Nanobody substitutions against a UPF0033 domain-containing protein

Target, a bacterial UPF0033 domain-containing protein: MDIRAHVCPMTWVRVKLALERVDSGALLEVLLRGDEPLRNIPRSAAGEGHELVSSGPGHADGEHRLVLRKKR

Starting nanobody, numbered sequentially along its chain: QLQLVESGGGLVQAGGSMRLSCAASGSSSDSWMGWHRQAPGKQRELVAAILGEETQYDDSVKGRFTISRDNTKNTVYLQMNSLKVEDTAVYYCARLRFSDEDVYQYWGQGTQVTVSS

Computed backbone of the complex, before any changes:
Amino acid sequence: MDIRAHVCPMTWVRVKLALERVDSGALLEVLLRGDEPLRNIPRSAAGEGHELVSSGPGHADGEHRLVLRKKR
Amino acid sequence: QLQLVESGGGLVQAGGSMRLSCAASGSSSDSWMGWHRQAPGKQRELVAAILGEETQYDDSVKGRFTISRDNTKNTVYLQMNSLKVEDTAVYYCARLRFSDEDVYQYWGQGTQVTVSS
């Protein structure tokens, strides 16, 4: 069973690379789908010292919005 | 594309007040917007951010600065009270979004705030 063509879930590796491109202490808005990234990304970010500032629904069905603060 | 234009900066005495404006075009009002500043010789840092009714502030400005939004004008404001010399910086409004496997960084050109003692 191959579901990659149906959903392209956000992974922590991708978010981590994005965080490396922003300033220390800056806020990064992350749009994602799926229960696994929604659980994993905040947990992984906290494990590296980043902060989950906000979590809520995105613009479309099944989309979630996270706001992360990059560690200083 | 999203364009951000800051205004309202200038020279002010310590203890004074100033309001910065950030006019946005092409942006949704339900996306967060932030004010950042860069003082001479320092790295740029987040000062305040707003998403809907949620606000976030750096500890150094809590109680002195207030971020707000007027959705009818697509404009975000930063009201700065009890200004200190250390608030001297170029202030930028910005939005940083990660989606579609890329980081979209939208920055204004900056407005200078100088606080004199």

All structures and binding effects here are computed rather than measured.

Round 1. Q: Binder Ser31 grazes target Glu29 and His59 from CDR1, while Glu101 in CDR3 forms a salt bridge with target Arg14. Does Ser31→His + Glu101→Gln strengthen binding? A: No, predicted binding gets weaker, and the starting design remains the running best. The variant has no reliable pose. Neutralizing the partner of Arg14 may hurt, but the two substitutions cannot be judged separately.

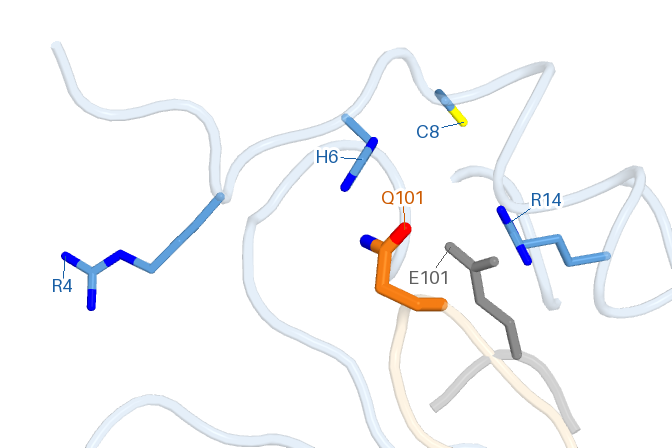
Glu101→Gln, with the old side chain in gray, the new one in orange, and target Arg4, His6, Cys8 and Arg14 in blue. Here and below, any dashes link polar atoms that lie close in one sampled model; the text goes by what most predictions agree on, which may be fewer bonds.

Round 2. Q: Binder Ser31 makes only glancing contact, whereas Val103 in CDR3 rests against Ala18 and Arg21 of the target's helix. Does Ser31→Tyr + Val103→Pro leave binding unchanged? A: No, computed binding goes down, so both are dropped. The new contacts are uncertain. Tyrosine could crowd the interface, or proline could distort the loop.

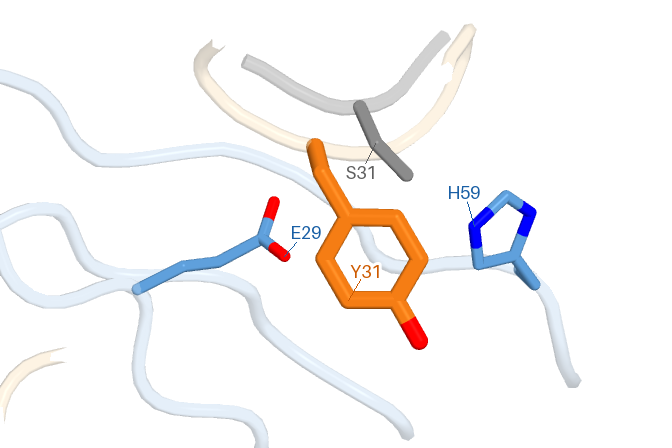
Ser31→Tyr, overlaid on the earlier pose beside target Glu29 and His59.

Round 3. Q: Binder Asp30 in CDR1 touches target His59 and holds target Arg65 through a salt bridge and a backbone hydrogen bond. Can I order Asp30→Leu without worrying about losing binding? A: No, binding is expected to drop, and Asp30 stays. No dependable pose emerges, but leucine cannot pair with arginine's charge, which may account for the loss.

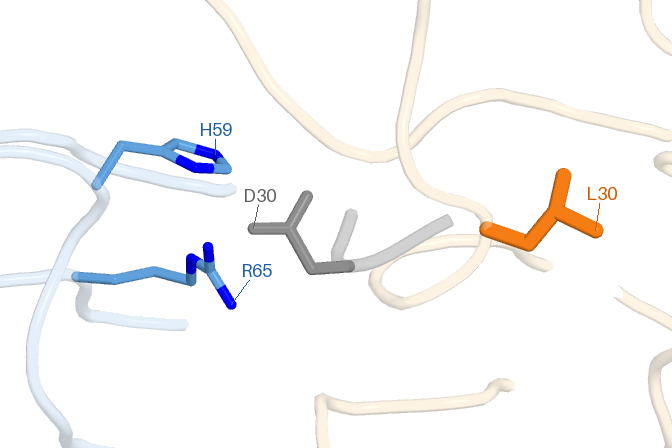
Asp30→Leu, overlaid on the earlier pose beside target His59 and Arg65.

Round 4. Q: In the binder's CDR3, Arg97 and Ser99 both lie against target Leu31, and Arg97 forms a salt bridge with target Glu29. After Arg97→Lys + Ser99→Asp, how well does this binder bind? A: Less well than before, by prediction, so neither is kept. The variant cannot be placed with confidence. Lysine preserves the charge but may lack arginine's reach, and the added aspartate could also contribute.

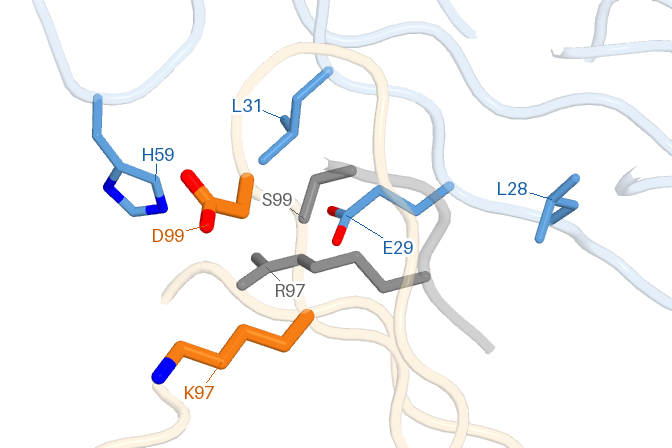
Arg97→Lys + Ser99→Asp, overlaid on the earlier pose with target Leu28, Glu29, Leu31 and His59.

Round 5. Q: Binder Gln105 in CDR3 hydrogen-bonds to the backbone of target Arg21. Verdict on Gln105→Lys? A: Predicted to be detrimental, so Gln105 stays. There is no trustworthy pose to inspect, though a positive charge beside an arginine is plausibly unwelcome.

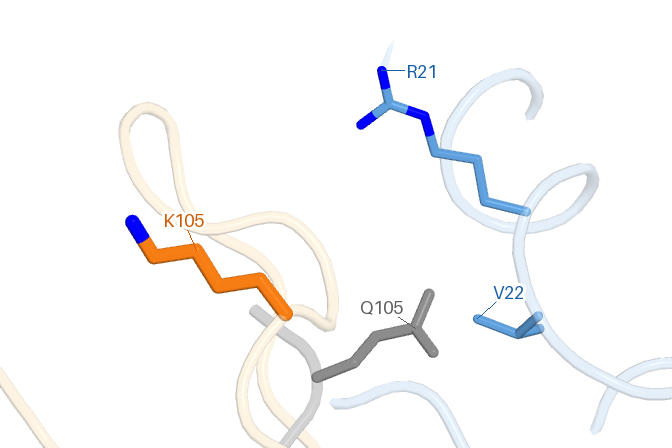
Gln105→Lys with target Arg21 and Val22.

Round 6. Q: Binder Glu101 pairs with target Arg14, and binder Gln105 bonds to the backbone of target Arg21. Does Glu101→Gly + Gln105→Trp strengthen binding? A: No, modelled binding gets weaker, and the starting design is still the running best. The pose is unresolved. Removing a salt bridge, loosening the loop or adding a bulky ring could each be responsible.

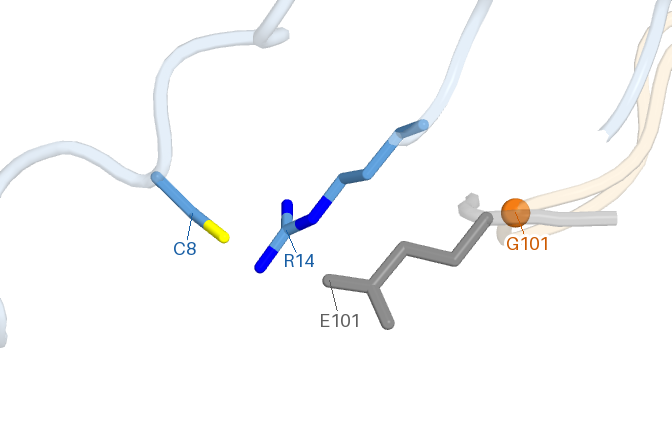
Glu101→Gly, overlaid on the earlier pose near target Cys8 and Arg14.

Round 7. Q: Binder Leu51 in CDR2 leans on target Arg65. Does Leu51→Phe leave binding unchanged? A: No, predicted binding goes up sharply, and this becomes the running best. Phe51 lies against target Val53 and Ser54. Its flat ring probably covers the strand surface better than leucine does. The gain comes despite losing binder Asp30's backbone hydrogen bond to target Arg65 and binder Asp58's salt bridge with target Arg72.

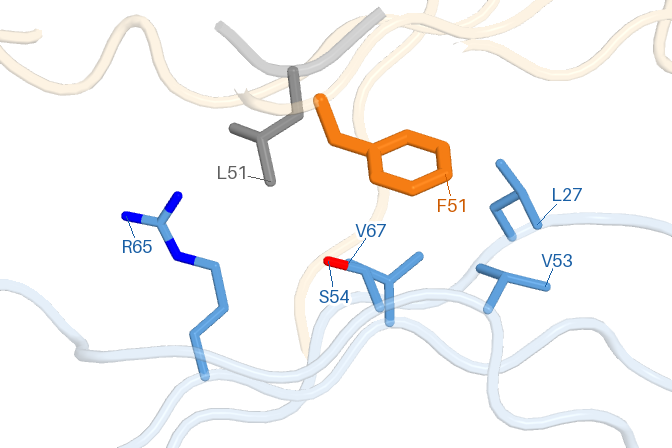
Leu51→Phe with target Leu27, Val53, Ser54, Arg65 and Val67.

Round 8. Q: Binder Ala49 in CDR2 just brushes target Leu27. Can I order Ala49→Val without worrying about losing binding? A: No, binding is predicted to drop steeply, so Ala49 stays. No convincing pose is found. The position may have too little room for a branched side chain, since light contact does not necessarily mean free space.

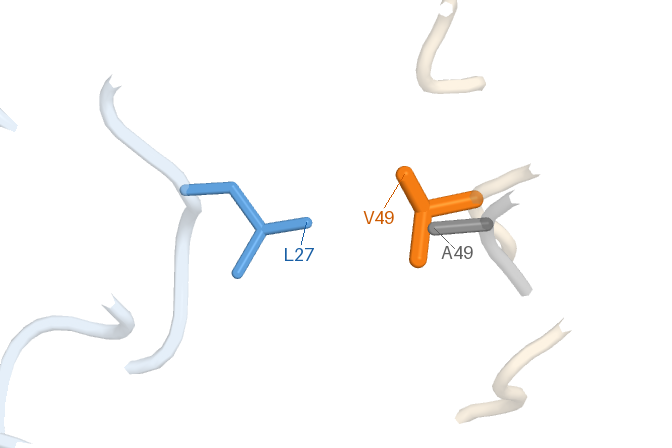
Ala49→Val beside target Leu27.

Round 9. Q: Binder Phe98 in CDR3 sits between the target's helix (Arg14, Val15, Ala18) and strand (Leu28, Val30), bonding backbone to backbone with target Glu29 and Leu31. After Phe98→Met, how well does this binder bind? A: It is predicted to bind about as well as before, and the running best keeps Phe98. Methionine preserves those contacts and reaches target Met10, suggesting that a flexible hydrophobic chain can stand in for the ring. Nearby, binder Ser99 trades its contact with target Leu31 for a backbone hydrogen bond to target Arg14.

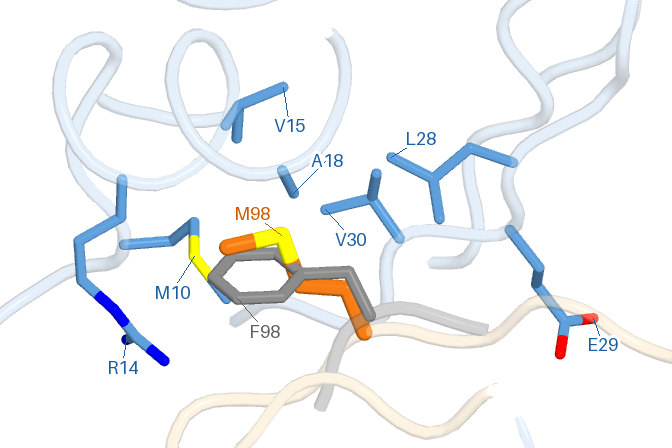
Phe98→Met among target Met10, Arg14, Val15, Ala18, Leu28 and Val30.

Round 10. Q: Binder Phe98 still spans the target's helix and strand. Verdict on Phe98→Val? A: Strongly beneficial in the prediction, so Val98 joins Phe51 in the running best. Valine keeps the backbone pairing and touches target Ala18, Leu28 and Val30, but no longer Arg14 or Val15. Binder Ser99 gains a backbone hydrogen bond to target Arg14. Valine's preference for extended backbones may help the pairing. The new bond alone seems insufficient, because it also appears with methionine.

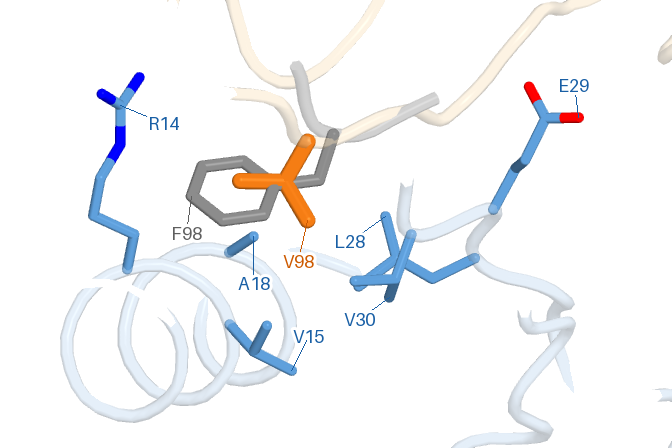
Phe98→Val among target Arg14, Val15, Ala18, Leu28, Glu29 and Val30.

Round 11. Q: Binder Ser99 now touches target Leu31 and makes that backbone bond to target Arg14. Does Ser99→Met strengthen binding? A: No, computed binding gets much weaker, and Ser99 stays. Methionine still meets Leu31, but binder positions 99 and 100 both lose their backbone bonds to Arg14, which pairs with binder Glu101 instead. A long nonpolar side chain may suit this spot poorly, although the contacts do not settle the cause.

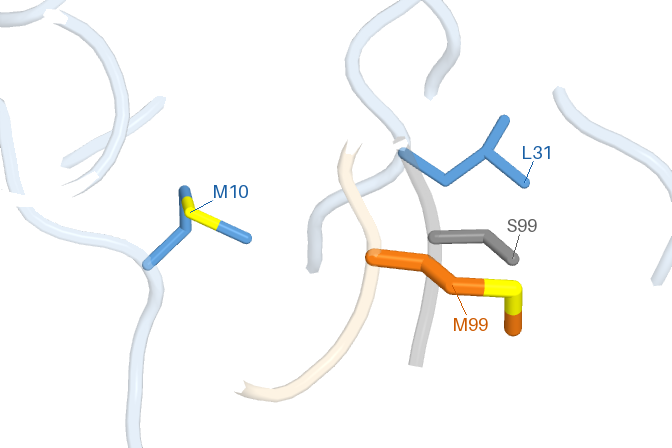
Ser99→Met near target Met10 and Leu31.

Round 12. Q: Binder Trp32 in CDR1 covers target Leu27 and Glu29, while binder Ser99 contacts target Arg14 and Leu31. Does Trp32→Val + Ser99→Asp leave binding unchanged? A: Yes, predicted binding is essentially unchanged, and the running best stands. Both new residues keep the same partners, so a large ring at 32 appears dispensable in this combination. Among other shifts, binder Arg97 loses its salt bridge with target Glu29, while binder His36 gains a hydrogen bond to target Asp23, perhaps compensating.

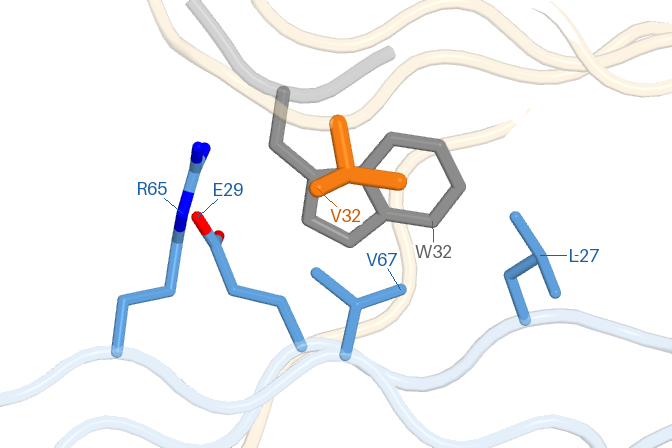
Trp32→Val with target Leu27, Glu29, Arg65 and Val67.

Round 13. Q: Binder Phe51 now contacts target Leu27, Val53, Ser54 and Val67. Binder Leu96 in CDR3 nestles against target Val22 and Leu28 and pairs with the backbone of Glu29. Can I order Phe51→Trp + Leu96→Tyr without worrying about losing binding? A: No, binding is expected to drop heavily, and the pair is discarded. Trp51 has no stable target contact, and Tyr96 lies against target Pro9 and Met10. This suggests that added bulk displaces the binder from its usual site.

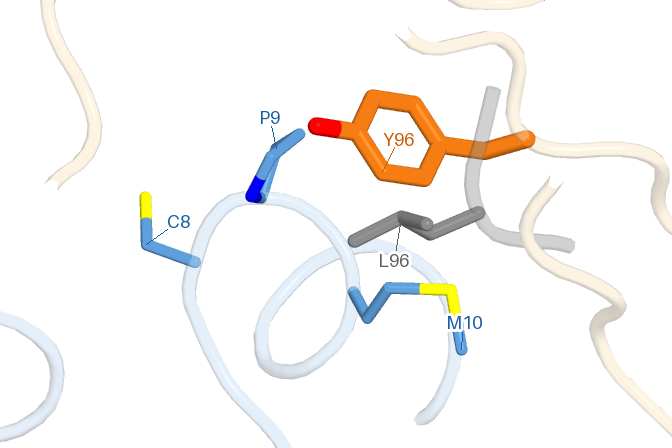
Leu96→Tyr near target Cys8, Pro9 and Met10, with the old binder overlaid on the new pose.

Round 14. Q: Binder Phe51 covers target Leu27, Val53, Ser54 and Val67. After Phe51→Trp alone, how well does this binder bind? A: About as well as before, as modelled, so Phe51 stays. Tryptophan retains those contacts, reaches target Arg65 and hydrogen-bonds to target Ser54 without a clear benefit. Because the larger ring is tolerated, the loss in round 13 points to Leu96→Tyr, alone or in combination. Tyrosine probably fits poorly where leucine sits.

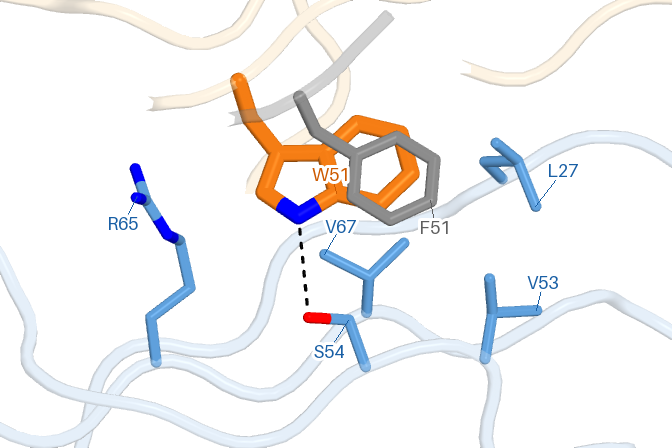
Phe51→Trp with target Leu27, Val53, Ser54, Arg65 and Val67.

Round 15. Q: Binder Phe51 occupies the same patch on the target's strands. Verdict on Phe51→Leu? A: Predicted to be strongly detrimental, and the running best is unchanged. Leucine gives up that patch and touches only target Arg65. This mirrors round 7 and supports the inference that the surface favors an aromatic ring over a smaller aliphatic group.

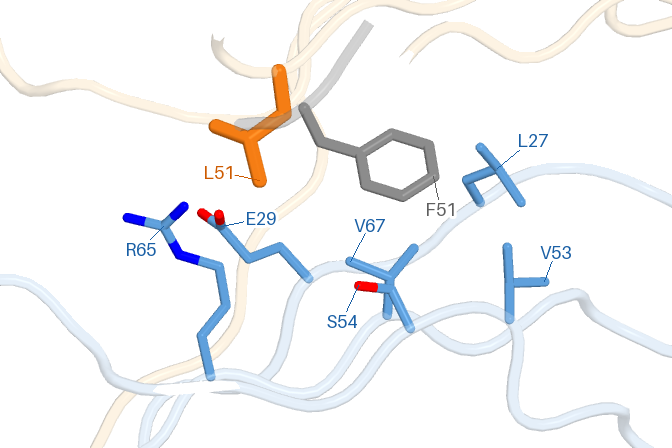
Phe51→Leu with target Leu27, Glu29, Val53, Ser54, Arg65 and Val67.

Round 16. Q: Binder Trp32 rests on target Leu27 and Glu29, and binder Gln105 bonds to the backbone of target Arg21. Does Trp32→Tyr + Gln105→Glu strengthen binding? A: No, computed binding stays about the same, and neither is carried forward. Tyr32 keeps the same partners, and Glu105 forms a salt bridge with Arg21. Any benefit may be offset elsewhere, as binder Asp30 and Leu96 lose contact with target His59 and Val22, respectively.

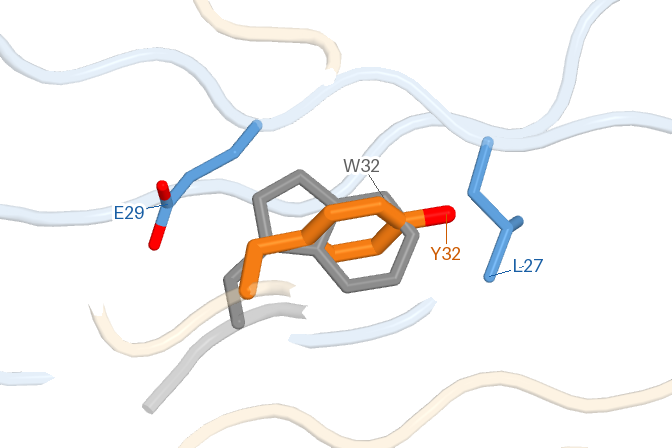
Trp32→Tyr beside target Leu27 and Glu29.

Round 17. Q: Binder Val98 touches target Ala18, Leu28 and Val30, while binder Ser99 contacts target Arg14 and Leu31. Does Val98→Phe + Ser99→Glu leave binding unchanged? A: No, predicted binding goes up, and both enter the running best. Phe98 regains target Arg14 and Val15, and binder Val103 meets target Arg21. Arg14 exchanges its bonds to the binder's backbone for a salt bridge with binder Glu101. Only Glu99 distinguishes this variant from the lower-ranked design of round 7, so glutamate appears helpful alongside Phe98. Its contacts do not explain why: it touches target Leu31 but sits near the like charge of target Glu63.

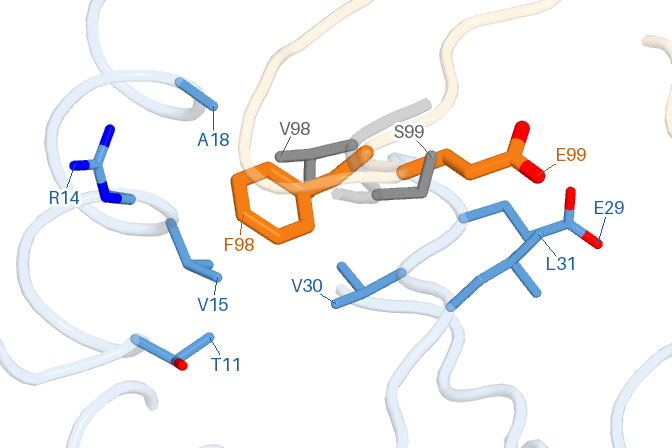
Val98→Phe + Ser99→Glu with target Arg14, Val15, Ala18, Glu29, Val30 and Leu31.

The overall best is the design from round 17. It differs from the start by Leu51→Phe + Ser99→Glu and is predicted to bind far better.

Final sequence: QLQLVESGGGLVQAGGSMRLSCAASGSSSDSWMGWHRQAPGKQRELVAAIFGEETQYDDSVKGRFTISRDNTKNTVYLQMNSLKVEDTAVYYCARLRFEDEDVYQYWGQGTQVTVSS

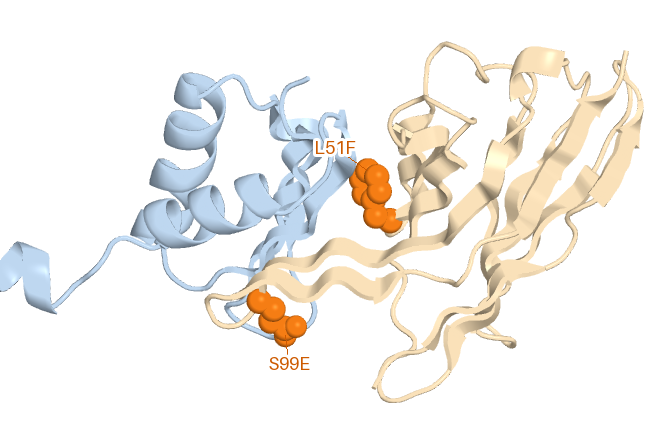
The final complex, with the target in pale blue, the binder in pale orange, and the side chains of binder Phe51 and Glu99 as orange spheres.

The predictions favor a binder that lays an aromatic ring at position 51, phenylalanine or tryptophan, on the target's strands around Ser54 and Val67. They also favor a CDR3 whose Leu96 and residue 98 pair with the backbone of target Glu29 and Leu31. Position 98 takes a hydrophobic side chain between helix and strand, best chosen together with its neighbor: valine leads beside Ser99, but Phe98 with Glu99 ranks higher still.

Around this core, the favored design places binder Arg97, Glu101, Asp102 and framework Arg44 opposite target Glu29, Arg14, Arg21 and Asp23, respectively. Binder position 32 appears more permissive, although it is varied only in pairs. The predictions argue against leucine at binder positions 30 or 51, valine at 49, methionine at 99, lysine at 105 and, probably, tyrosine at 96.